Student: The target is the exodeoxyribonuclease 7 small subunit: MTFEEKLTKLSQIVEKLEEGSDLPLESSLKLFEEGIGLVVSCREMLETAEQRVTNLLETDEPQTANRK

The starting binder is: SPEEEEERIRELRERIIEAKEQLIKLGYKFLDRAQKYVDRKLEAGDDDEERYLELSEEIRELYKELEEAKEELEELKKQ

Modelled complex:
Amino acid sequence: MTFEEKLTKLSQIVEKLEEGSDLPLESSLKLFEEGIGLVVSCREMLETAEQRVTNLLETDEPQTANRK
Amino acid sequence: SPEEEEERIRELRERIIEAKEQLIKLGYKFLDRAQKYVDRKLEAGDDDEERYLELSEEIRELYKELEEAKEELEELKKQ
């Protein structure tokens, strides 16, 4: 599941909760566990992407040889 | 081209910042709704009180993680 698909799914869960639906206990727990899992997973994906950008910036800083 | 590569890295950074902002906003919205629902069920005295209390603790832990992410994001934007 891509990052965008995870955000879309999380948004759908939020909409269900905003409607104030009277869900059975098991359905409610499933939605909450799924929503928590999506937030955690999305955060991990962003941390990985941030590390990749950081790595690119560190390797994209060429040191010009000093002319002596 | 070095200029095209530098611009691509800048675009990636901006996309990550925007995605992080989206996630934090949506995460808070989700947690707020989930906590309100749990509070309502606990107040009503449902038989499954222990399960709702466990869920409330997970929600509280994720709030802390989002607060940390938000602080980290705000410091990143100052650079």

Tutor: All structures and binding changes here are computed predictions, unconfirmed by measurement.

Student: I need a binder at least as good as the starting baseline. Does the A34K mutant clear that bar?

Tutor: No, it is predicted to fall short. Position 34, in the binder's second helix, still meets target F32, but binder L55 loses that ring, Y37 its hydrogen bond to target S28, and L23 its contact with target L46. A long, charged lysine probably crowds a spot that suits alanine.

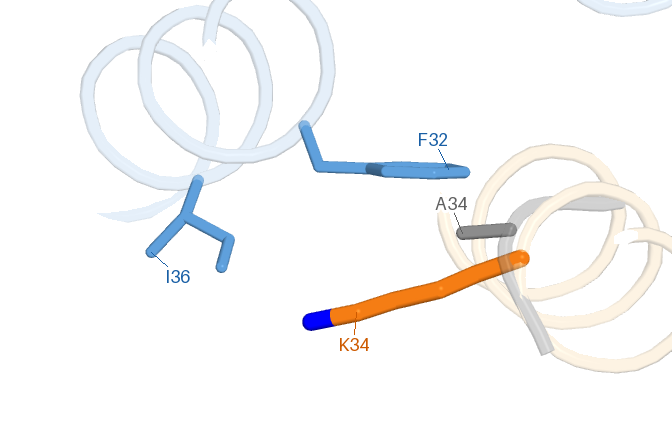
A34K beside target F32 and I36, with the old side chain gray, the new one orange and target residues blue. Each close-up shows one of several predicted models, with close polar atoms joined by dashes; some don't hold up in repeat predictions, and the text doesn't count them.

Student: Do L26Y, F30V and R51K together leave affinity intact?

Tutor: No, predicted affinity drops sharply. In the baseline, binder L26 lies against target L7, L10 and S11, while F30 fills a pocket lined by target L10, I13, V14, L17, F32, G35 and I36. Binder R51 only grazes the target. The mutant cannot be placed reliably, so disrupted hydrophobic packing is just a plausible guess.

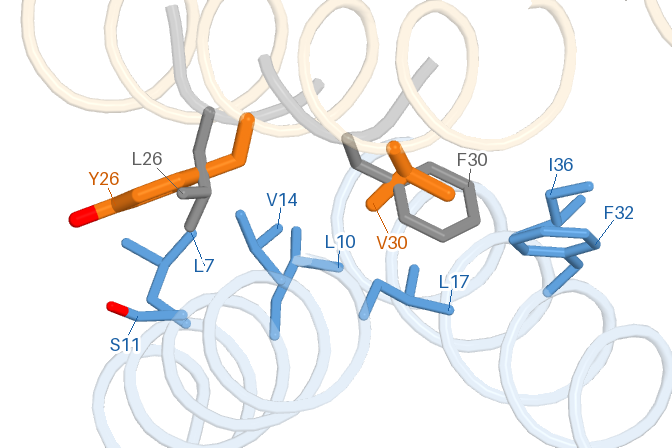
F30V and L26Y with target L7, L10, V14 and F32.

Student: Would I regret ordering I9P with K29R?

Tutor: Not really; predicted binding is about the same, so the baseline stays. Proline keeps isoleucine's contacts with target L56 and L57. Arginine, positive like lysine, preserves both the contact with target V14 and the salt bridge to target E18.

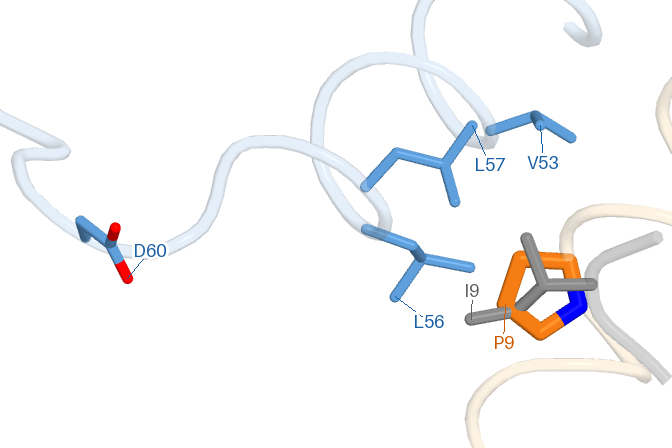
I9P with target V53, L56 and L57.

Student: Does L66Y at least match the baseline?

Tutor: No, it is predicted to fall far short. In the binder's third helix, L66 only brushes target V39. Tyrosine presses against that valine, while binder L23 and L62 lose it, suggesting that the bulky ring displaces its neighbours.

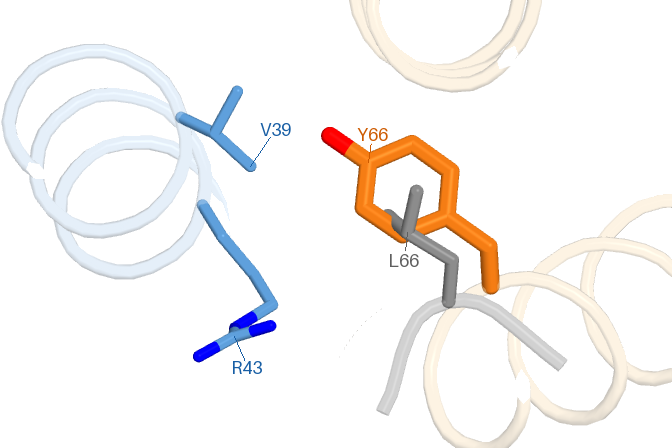
L66Y with target V39 and R43.

Student: Does R13M leave affinity unchanged?

Tutor: No, predicted affinity actually increases, and this mutant becomes the baseline. The arginine, in the second helix, has no lasting target contact. Methionine settles against target E50 and V53, and binder A19 picks up target L46. A flexible, nonpolar chain seems to extend the buried surface.

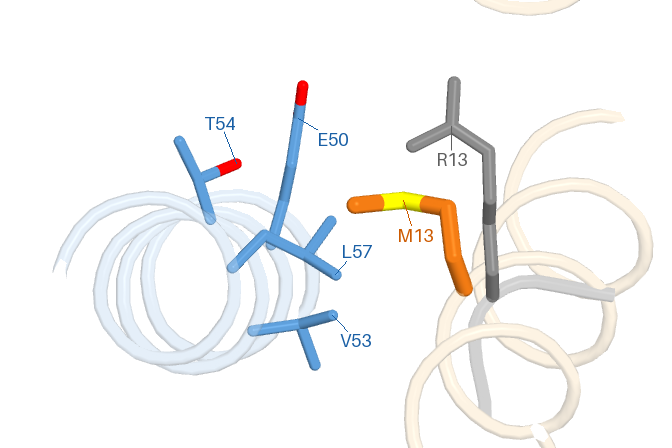
R13M with target E50, V53, T54 and L57.

Student: Is A19G a replacement I'd regret ordering?

Tutor: Not really; computed binding is essentially unchanged, and the baseline keeps alanine. Its methyl group touches target F3 and L46, which glycine hardly reaches, so those contacts apparently contribute little.

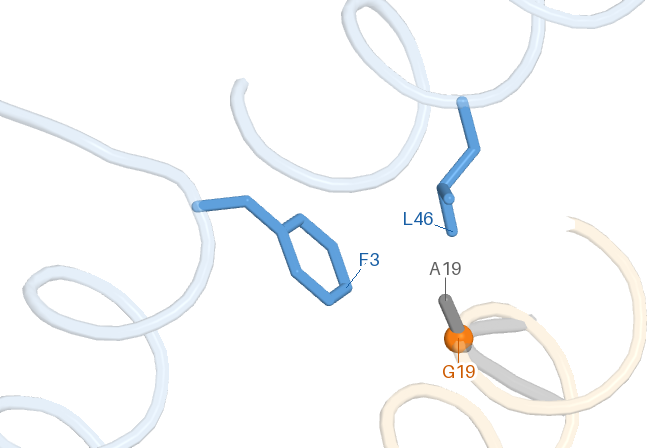
A19G with target F3 and L46.

Student: Does F30I clear the bar set by the baseline?

Tutor: No, it misses by a wide margin in the prediction. Isoleucine retains target L10, V14 and G35 but gives up I13, L17, F32 and I36. Contacts shift elsewhere too, and binder R33 loses its salt bridge to target E18. Being hydrophobic seems insufficient here without the ring's size and shape.

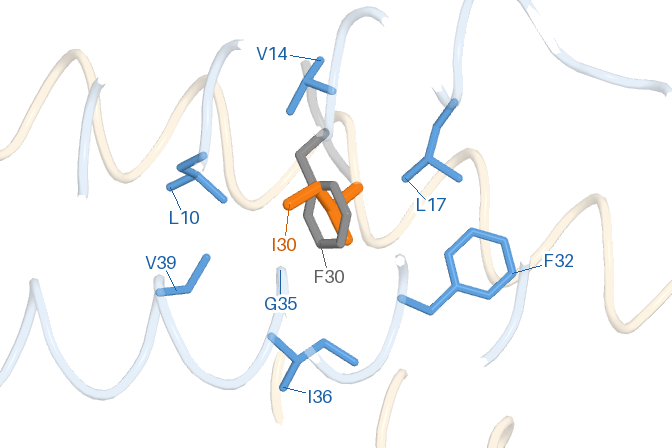
F30I with target L10, V14, L17, F32 and I36.

Student: Does affinity hold with F30Y and D48I?

Tutor: No, modelled affinity drops steeply. Tyrosine keeps the pocket contacts and adds hydrogen bonds to the backbone of target F32 and I36. Binder loop position 48 still touches target L25, while binder M13 loses target E50. The contacts don't readily explain so large a drop. Burying a hydroxyl may be costly, but so may changing the loop.

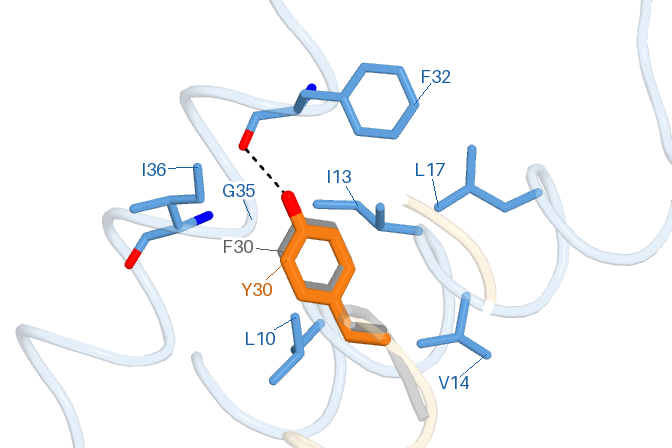
F30Y with target L10, I13, F32 and I36.

Student: Would I regret ordering G27M?

Tutor: Probably; predicted binding gets worse. This second-helix glycine scarcely reaches target V39. Methionine does reach it, but binder L62 loses that valine and M13 loses target E50. As with L66Y, added bulk may compete for occupied space.

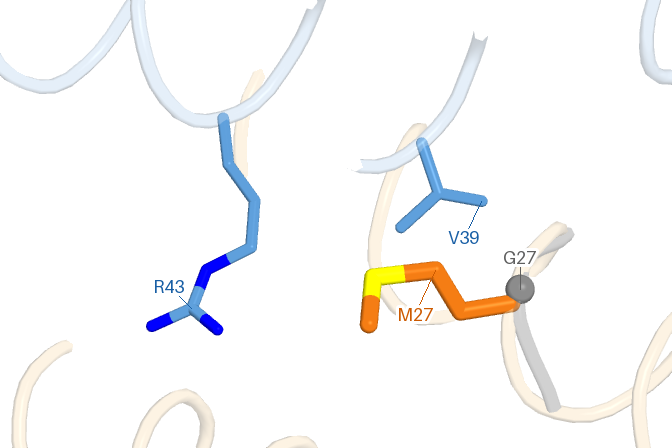
G27M with target V39 and R43.

Student: Is the mutant with F30L and Y37V at least as good as the baseline?

Tutor: No, it is expected to bind less well. Leucine gives up target L10, I13 and L17, and valine keeps target S28 but loses F32. Binder R33's salt bridge also disappears. Both replacements swap a ring for something smaller, plausibly leaving gaps, though their effects can't be separated.

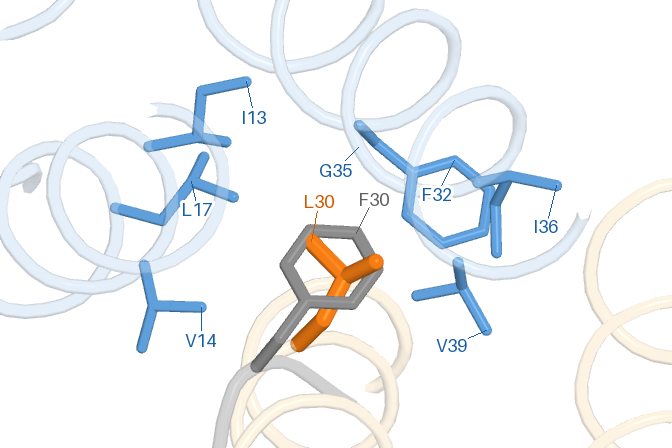
F30L with target I13, V14, L17 and F32.

Student: Do I9P and K41H leave affinity where it is?

Tutor: No, computed affinity rises, and both join the baseline. Proline again keeps target L56 and L57, while histidine trades lysine's salt bridge with target D22 for a glancing contact with target S21. That doesn't explain the gain, and neither replacement is tested alone.

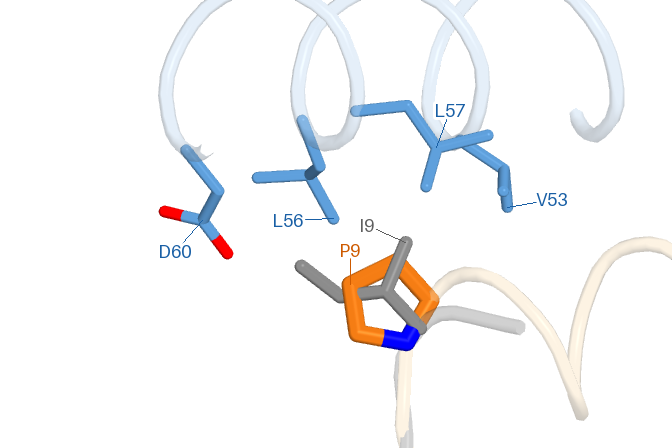
I9P with target L56, L57 and D60.

Student: Binding-wise, would I regret M13Q?

Tutor: Probably; binding is predicted to weaken. Methionine rests against target E50 and V53, whereas glutamine only skims target V53 and L57. With similarly sized glutamine and the original arginine both doing worse, this site appears to prefer a nonpolar chain.

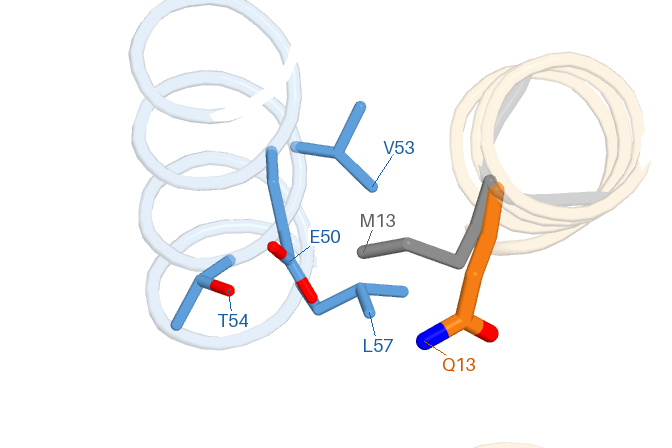
M13Q with target E50, V53 and L57.

Student: Does L12A meet the baseline's standard?

Tutor: Yes, it roughly matches it in predicted binding, though it isn't carried forward. Alanine touches target V53 as leucine does, so the extra bulk at this second-helix position seems dispensable.

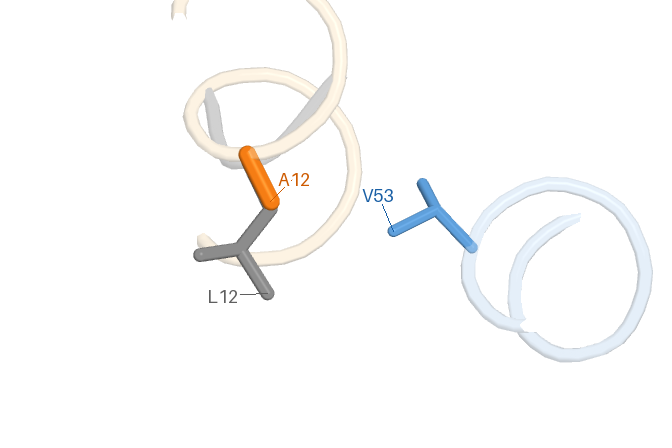
L12A with target V53.

Student: Is affinity unchanged by A19G, L62H and A69Q together?

Tutor: No, it is predicted to increase, making this the baseline. Glycine largely withdraws from target F3 and L46. In the third helix, histidine keeps target I36 but releases V39, and glutamine engages target R43, which alanine hardly reaches. Binder E58 and I59 gain target F32 as Y37 loses it, and binder R51 gains target L25. Since A19G alone is neutral on an earlier baseline, a better-seated third helix is plausible, but no single replacement can be credited.

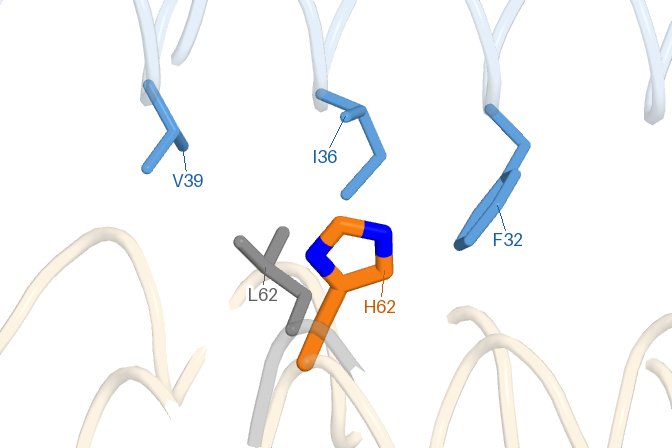
L62H with target F32, I36 and V39.

Student: Would ordering G19Y with L23Y be cause for regret?

Tutor: Probably; modelled binding worsens. Binder Y19 reaches target F3 and hydrogen-bonds to target E4. Binder Y23 keeps leucine's contacts with target C42, R43 and L46, adding a hydrogen bond to the backbone of target V39. However, binder Q22 loses target L7, and binder E58 and I59 lose target F32. The rings may gain local contacts at the expense of the overall fit.

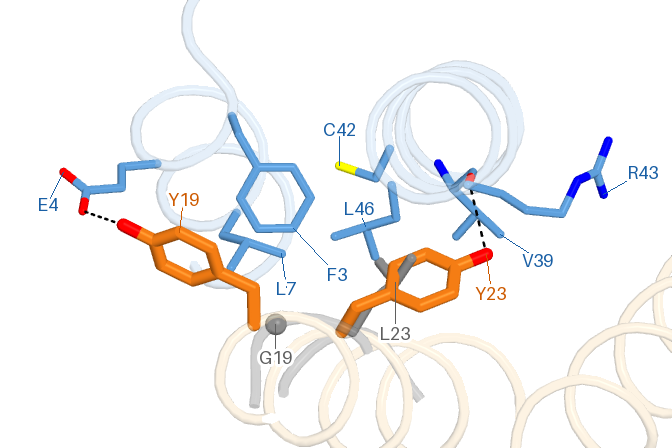
L23Y and G19Y with target F3, E4, V39 and L46.

Student: Does the mutant with E5P, H62Y and K78A measure up to the baseline?

Tutor: Yes, it is predicted to be about level, so the baseline stands. Binder positions 5 and 78 make no persistent target contact before or after. Tyrosine keeps target I36 and adds F32, suggesting room for a larger ring, with no evident benefit in this combination.

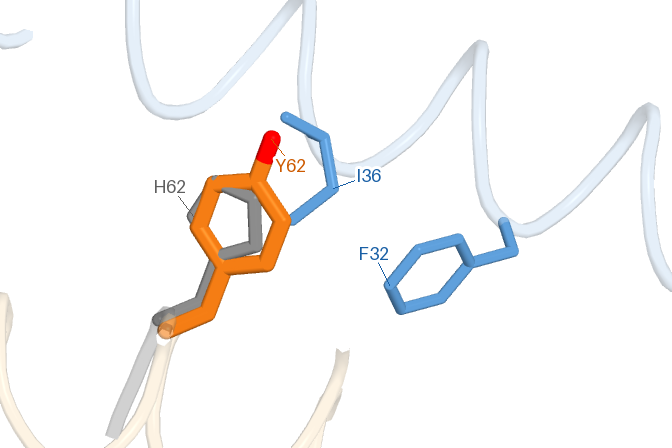
H62Y with target F32 and I36.

Student: Do L23V and R40Q leave affinity intact?

Tutor: Yes, predicted affinity is intact, though neither is adopted. Valine keeps target C42 and exchanges target R43 and L46 for F3, while binder position 40 stays at the fringe, near target S21. Binder H41 gains a hydrogen bond to that serine's backbone and L76 reaches target E50, perhaps offsetting the losses.

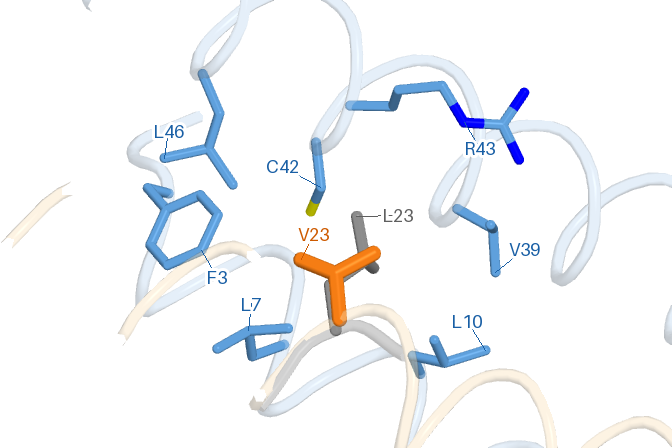
L23V with target F3, C42, R43 and L46.

Student: Which design comes out best overall?

Tutor: The one carrying I9P, R13M, A19G, K41H, L62H and A69Q. It is predicted to bind far better than the start, with a confidently modelled interface: SPEEEEERPRELMERIIEGKEQLIKLGYKFLDRAQKYVDRHLEAGDDDEERYLELSEEIREHYKELEEQKEELEELKKQ

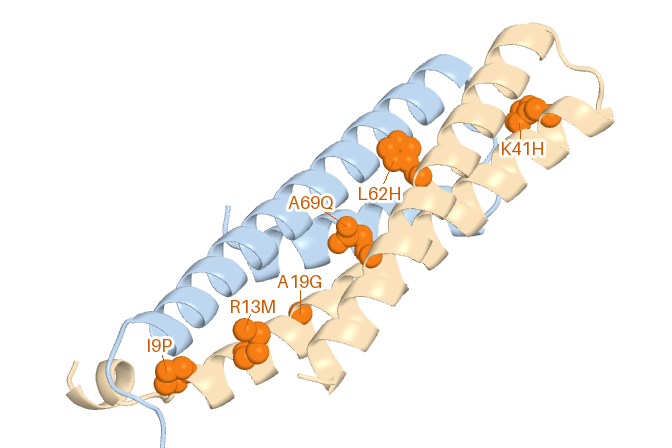
The final complex, with the target pale blue, the binder pale orange and side chains that differ from the start as orange spheres.

Student: So what does this target want from a binder?

Tutor: The predictions favor a long, largely hydrophobic face on the binder's second helix, centred on phenylalanine at 30. They prefer methionine at 13, against target E50 and V53, and small residues at 27 and 34. Binder I16, L23 and L26 supply further nonpolar contact, and Y37 hydrogen-bonds to target S28. Binder K20, R33, R51 and E65 form salt bridges with target E50, E18, E26 and R43, respectively, though their individual worth is untested.

On the third helix, binder L55, E58 and I59 cover target F32, and H62 and Q69 are favored in combination with G19. Binder positions 12 and 19 tolerate smaller residues.

The predictions argue against added bulk at binder 27 or 66, near target V39, against lysine at 34 or a polar chain at 13, and against paired tyrosines at 19 and 23. Above all, they favor keeping F30: every mutant that replaces it fares worse, although only F30I tests that position alone.